The target is an LpdD-like chaperone-like domain-containing protein from Paenibacillus.

Target sequence: MFEQTILPCAGHQIMFSMVSQGEDLCVTIAGGEKPHIGAVALAQVRPSLADPSQFSASVSVLTLLGHKEDEIAKHVAHKLAVATRGNVVVSCGVHIDDATVAQLIEIDQVIRSWCDTFIDKLSS

Starting minibinder: SKKVVIKEAEELLDKIADVLGLNKKKVKRLFDKIVEKGYSERKMRQFRKYLKEVLEAAEEGDMEEVGYVLGPITWLLDDDEIFNLIKEAFVDNN

Modelled complex:
Amino acid sequence: MFEQTILPCAGHQIMFSMVSQGEDLCVTIAGGEKPHIGAVALAQVRPSLADPSQFSASVSVLTLLGHKEDEIAKHVAHKLAVATRGNVVVSCGVHIDDATVAQLIEIDQVIRSWCDTFIDKLSS
Amino acid sequence: SKKVVIKEAEELLDKIADVLGLNKKKVKRLFDKIVEKGYSERKMRQFRKYLKEVLEAAEEGDMEEVGYVLGPITWLLDDDEIFNLIKEAFVDNN
């Protein structure tokens, strides 16, 4: 599958793109004034260590200099791997020069909401 | 101990509120809710670590960095109610 969604965010846009690789998923999250690669996370789905009847994921993260997208990439990859029961790679780069706290909070809000909406579609 | 970590996190958040001029009632609502949710000691230790980073950024006047560290906090605590309380305390007009 290939899906693309563009959402307004903080006076700019974020583009979410997803491509299937069999059971696995490639995701890009790019936007703001200067879309880029800030972090890449690879989640490997596995049984949870605390409860083997549930799924979790082991996540490896690569962060480019000075960027905080590593936490976003990590958490999105983990959530999607658990939800899809497959491996997920996420590339995230959303940048706004001199971003305010409000703009940065909105970036997190929009990405969380997108992720939850996608996961909800899988349950239907 | 978890009680020590919780107390230290509260003190850090209070200092952050002083430095940034945040509404103390909104900050208290946020912290009380975090305690009520019953996060693990491991999560509370990470939260305390992020609060140290927020305080350091706030003391340097680096508001962009404050915003960048709040993101990881929202993902760590992973709760819509907590997210809204963070926004109320740090963004919304008092």

All structures and outcomes here are computed, and none has been confirmed by experiment.

Trial 1 swaps T74E+W75F in binder helix 4, and there is reason to expect weaker binding than with the starting design, the first reference. W75 lies against target I72, H75, V76, I111 and R112 and hydrogen-bonds to D108. The smaller F75 loses V76, I111 and that bond. E74 gives up a backbone hydrogen bond to target R112 and brings negative charge near D108. Either swap could be responsible.

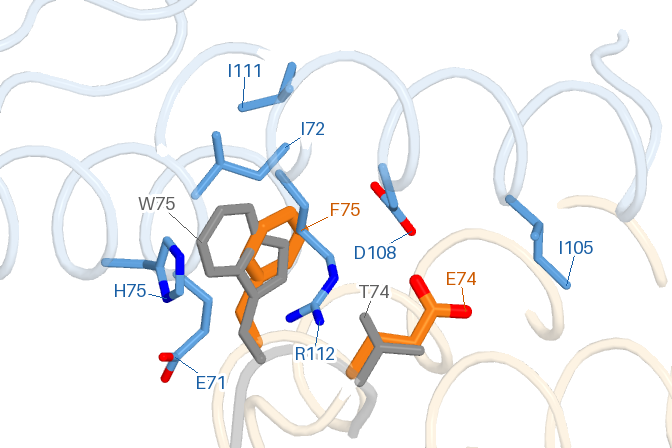
T74E+W75F near target H75, D108 and R112, with old side chains gray, new ones orange and target residues blue. In every panel, a dashed line is a polar contact in that particular model; a bond that most other predictions lack is treated as absent in the text.

Trial 2 makes M63E in helix 4, and the predicted consequence is a loss of binding. Both methionine and glutamate only graze target V101. A charge may suit this nonpolar neighbor poorly, but the contacts explain little.

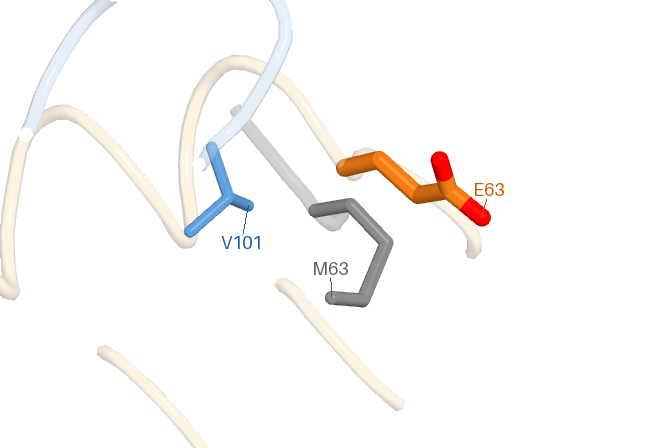
M63E beside target V101.

In trial 3, were the binder to take on G71V+L76I in helix 4, the modelled result would be improved binding. G71 hardly reaches target D108, whereas valine nestles against I72, L104 and D108, plausibly filling an empty space. I76 meets target H75 more closely than leucine does, and binder T74 gains a hydrogen bond to target D108. The pair is carried forward as the new reference.

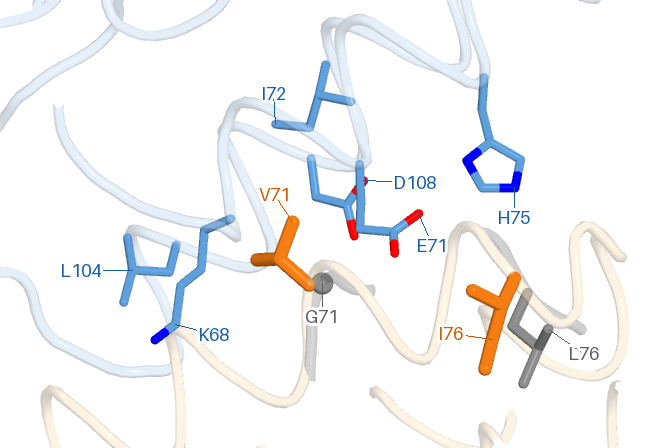
G71V+L76I among target I72, H75, L104 and D108.

Trial 4 is G67H, also in helix 4, and per the model it probably impairs recognition severely. G67 sits just within reach of target V101 and L104. With histidine the model cannot place the binder reliably, so there are no new contacts to interpret. The ring may simply have no room.

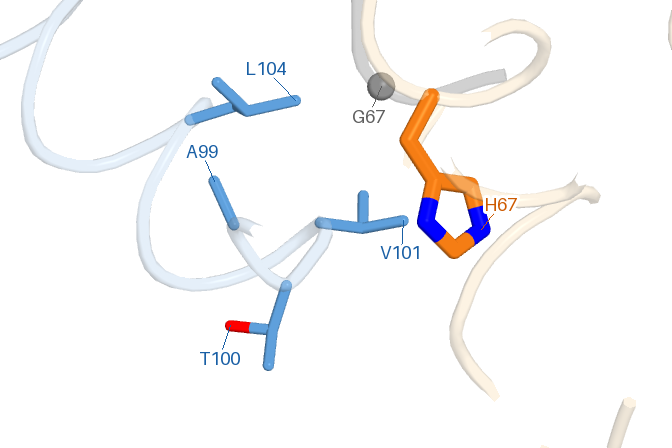
G67H near target V101 and L104.

If L70W+F83N is introduced, as in trial 5, binding is predicted to weaken greatly. L70 in helix 4 brushes target V101 and I105, but tryptophan finds no lasting partner. F83 in helix 5 covers target I105, D108, Q109 and R112, while the small, polar asparagine only skims the last two. Binder Y50 and E64 also lose hydrogen bonds to the target. Lost aromatic coverage is a plausible cause, though the swaps are not separated.

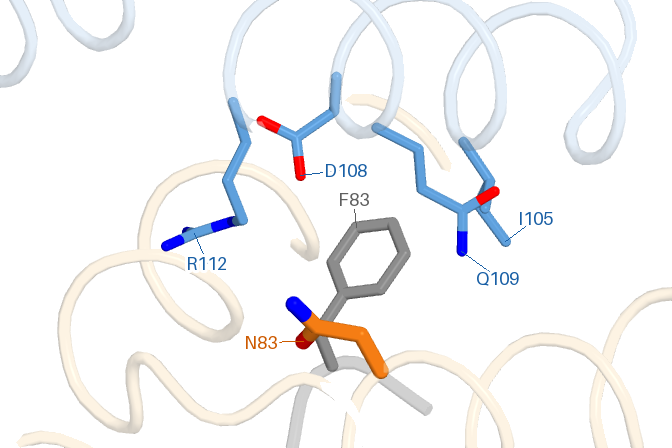
F83N facing target I105, D108, Q109 and R112.

In trial 6, K87L in helix 5 gives a computed affinity that is compromised. Lysine rests on target I105, presumably through its long carbon chain. The shorter leucine makes only glancing contact with I105 and Q109, and binder V91 loses target V101. Reach may matter more here than hydrophobicity.

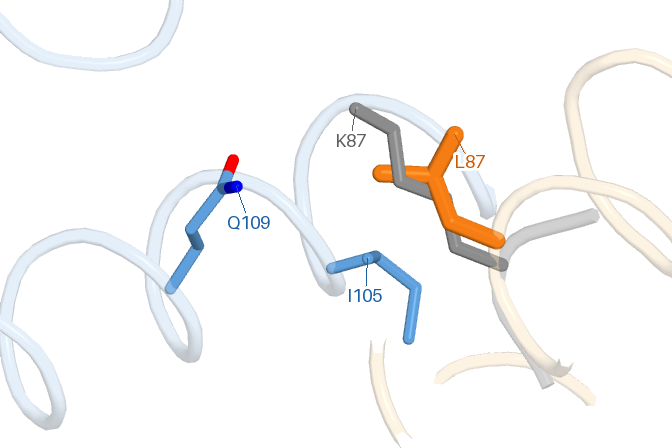
K87L beside target I105 and Q109.

Trial 7 combines E64K+Y68S in helix 4, with binding expected to be neither stronger nor weaker. E64 hydrogen-bonds to the backbone of target D98 and A99 but sits near the like charge of D98. Lysine removes both the bonds and the charge conflict, which may offset each other. Position 68 trades tyrosine's contact with target L104 for serine's with K68. The reference stays.

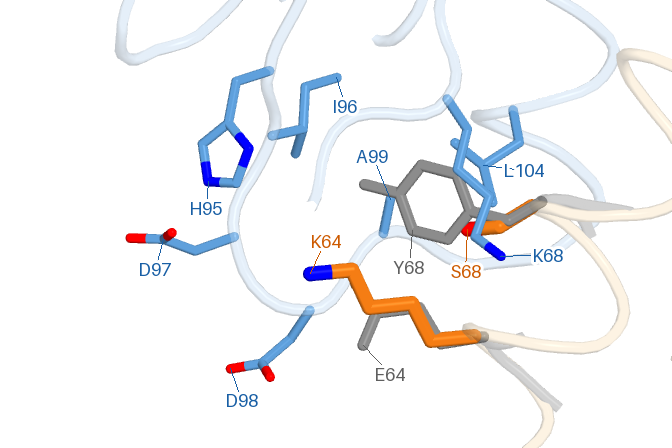
E64K+Y68S near target K68, D98, A99 and L104.

Trial 8 puts E64I+Y68F at the same positions, for a predicted loss of binding. I64 still touches target D98 but forms no hydrogen bonds to that loop, while F68 keeps target L104 and adds K68. A nonpolar residue may fit the acidic loop poorly, but neither swap is tested alone.

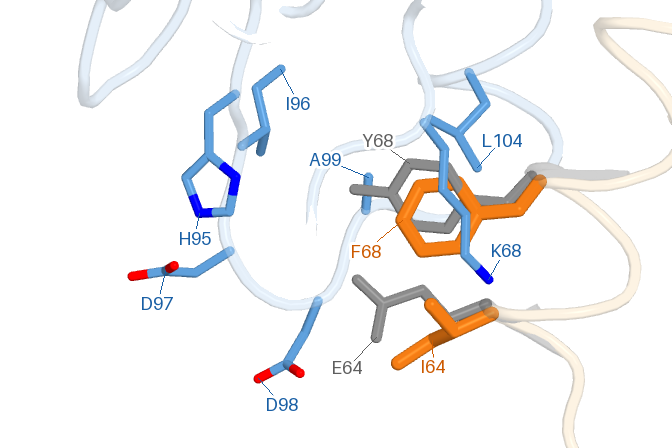
E64I+Y68F near target K68, D98 and L104.

Were the binder to take on G21N, in trial 9, the model would expect essentially no change in binding. This loop position makes no consistent contact with the target as either residue, and the swap is not kept.

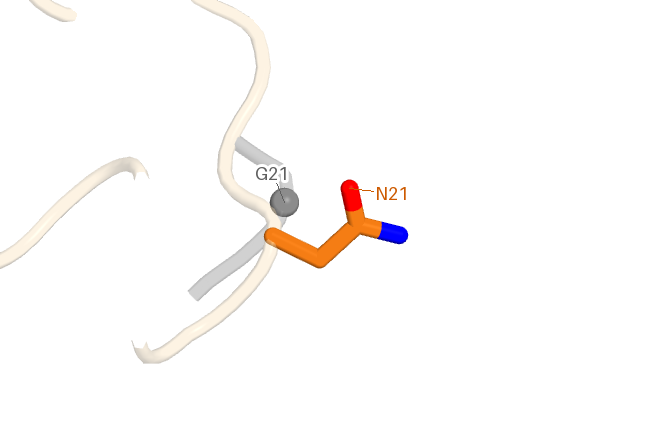
G21N, with no target residue close enough to be drawn.

Trial 10 is P72D in helix 4, which per the model probably enhances recognition. Aspartate lies against target E71, as proline does, and adds a like charge near target D70, while binder E64 loses its hydrogen bond to the target D98 backbone. These contacts do not explain the gain. Removing proline may let the helix settle better, but that is conjecture. This design becomes the reference.

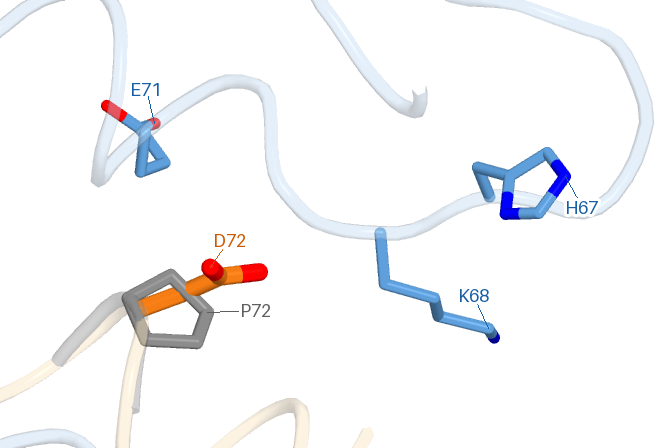
P72D near target H67, K68 and E71.

If T74S is introduced, in trial 11, predicted binding stays about the same. Serine keeps threonine's hydrogen bonds to target D108 and R112, including the backbone bond to R112. The hydroxyl seems to be what counts, and the methyl appears dispensable. The reference keeps threonine.

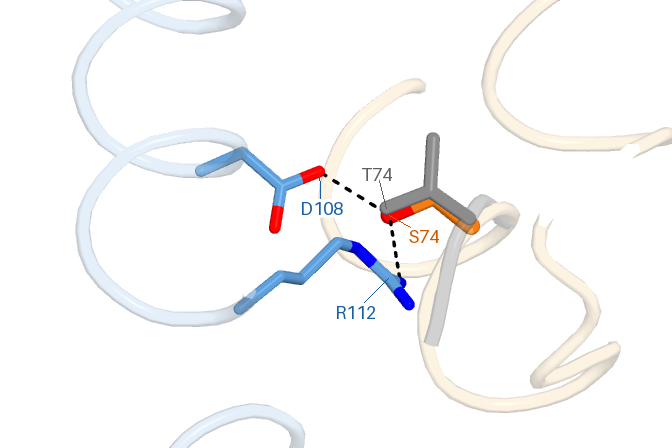
T74S beside target D108 and R112.

In trial 12, T74E alone gives a modelled affinity that is badly compromised. The backbone bond to target R112 survives, but the hydroxyl's bonds give way to a carboxylate near target D108, which probably repels it. In helix 5, binder K87 and V91 lose target I105, and V91 also loses V101.

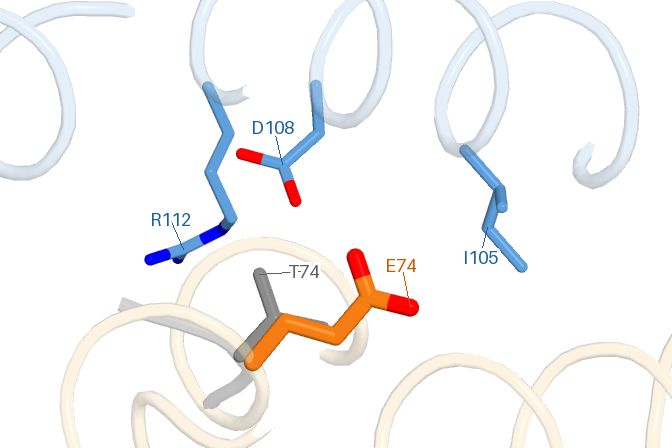
T74E near target I105, D108 and R112.

Trial 13 pairs W75T+F83I, and there is reason to expect far weaker binding. T75 still hydrogen-bonds to target D108 and touches E71 and H75, but loses tryptophan's contacts with I72, V76, I111 and R112. I83 keeps target Q109 and R112 while releasing I105 and D108. Shrinking both aromatics probably leaves much of the site uncovered, though their separate shares are unknown.

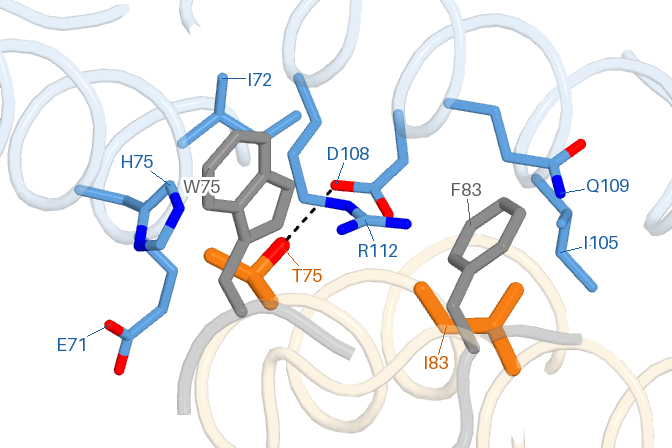
W75T+F83I among target I72, H75, I105, D108 and R112.

Trial 14 makes I76V, with no real difference in predicted complex formation. In this reference, isoleucine only lightly meets target E71 and H75, and valine leans on E71. Either branched side chain seems adequate, and isoleucine stays.

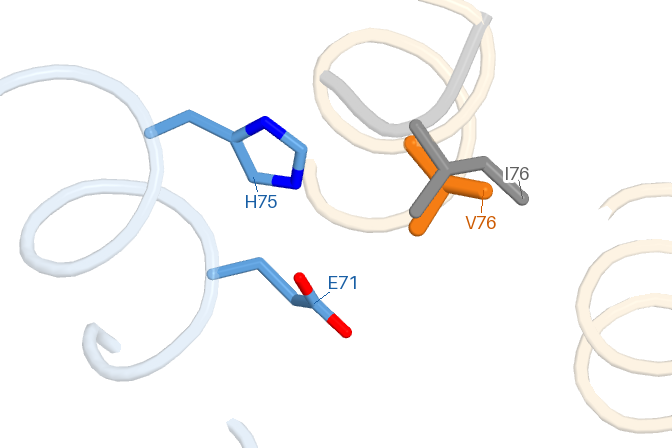
I76V beside target E71 and H75.

Were the binder to take on Y50R+E64Q, in trial 15, computed binding would be about unchanged. In helix 3, arginine replaces tyrosine's hydrogen bond to target E71 with a salt bridge. Q64 removes the charge conflict with target D98 and hydrogen-bonds to the backbone of D98 and A99. Both look favorable, so the contacts leave the flat result unexplained. Neither is kept.

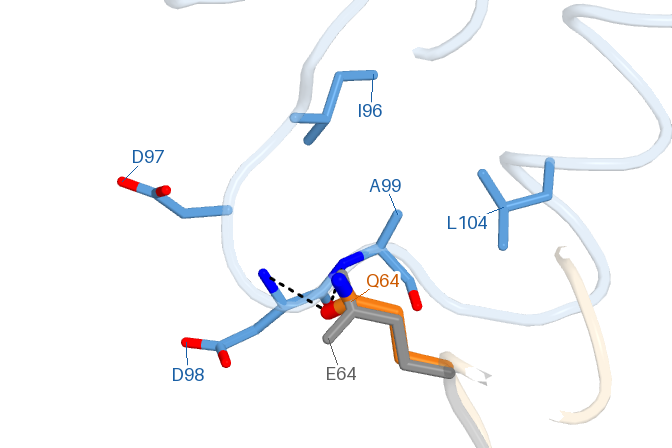
E64Q near target D98 and A99.

Trial 16 is T74I, which per the model probably impairs recognition sharply. Isoleucine loses the hydrogen bonds to target D108 and R112 and only brushes them and I105. Binder W75 also loses target I111, and binder F83 loses target D108. Taken with serine and glutamate, this suggests that position 74 needs a small hydroxyl side chain.

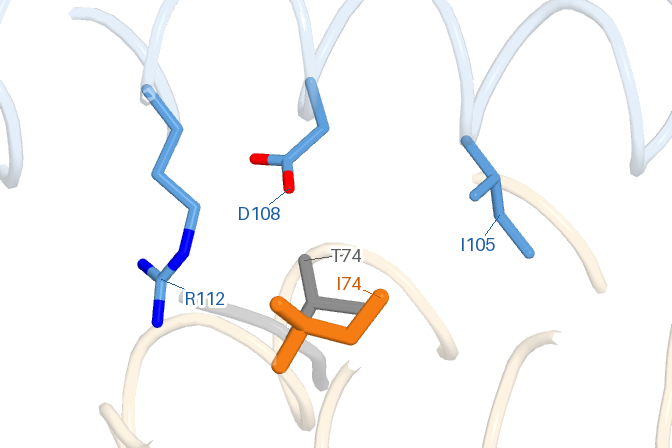
T74I near target I105, D108 and R112.

If V71G+I76L is introduced, in trial 17, binding is expected to weaken. This undoes trial 3 while keeping binder D72. Glycine gives up valine's snug fit against target I72, L104 and D108, L76 just grazes target H75, and binder T74 loses its side-chain bonds to target D108 and R112. The contacts point mainly to position 71, but no trial isolates it.

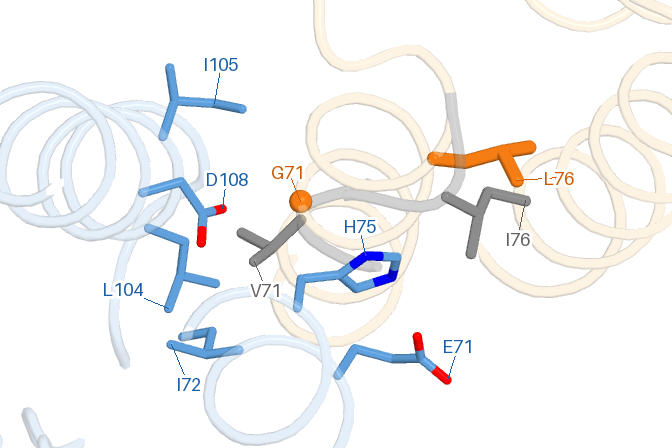
V71G+I76L among target I72, H75, L104 and D108.

In trial 18, Y68S alone gives a predicted affinity that is roughly conserved. Tyrosine lies across target K68 and L104, whereas serine scarcely reaches L104, and binder Y50 moves against target E71. As trial 7 also suggests, the ring seems to add little. The swap is not kept.

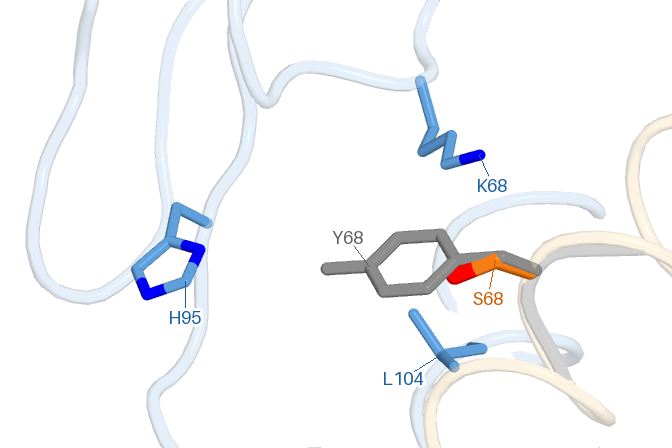
Y68S near target K68, H95 and L104.

The best design is that of trial 10, carrying G71V+P72D+L76I. It is predicted to bind far better than the start, with a confidently modelled interface.

Final minibinder: SKKVVIKEAEELLDKIADVLGLNKKKVKRLFDKIVEKGYSERKMRQFRKYLKEVLEAAEEGDMEEVGYVLVDITWILDDDEIFNLIKEAFVDNN

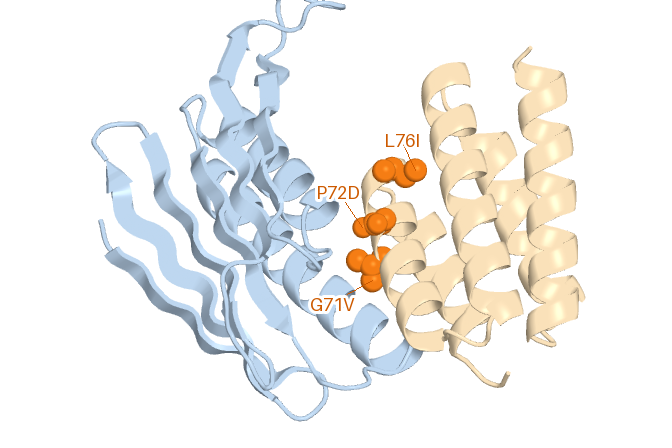
The whole final complex, with the target pale blue, the binder pale orange and side chains that differ from the start as orange spheres.

For this target, the predictions favor an interface carried by binder helices 4 and 5. At its center they favor a small hydroxyl residue, threonine or serine, at binder position 74 to bond with target D108 and R112. They also favor tryptophan at 75, against target I72, H75, V76 and I111, and phenylalanine at 83, over target I105 and Q109, although these two are changed only alongside other swaps. Valine at 71, facing target I72 and L104, is favored together with isoleucine or valine at 76. Aspartate is preferred to proline at 72 for unclear reasons, and lysine to leucine at 87.

Toward the edges, binder positions 50, 64 and 68 accept the polar replacements tried, without predicted gain. The predictions disfavor glutamate or isoleucine at 74, histidine in place of glycine at 67, and glutamate at 63. They also count against shrinking both central aromatics, and against the pairs L70W+F83N and E64I+Y68F.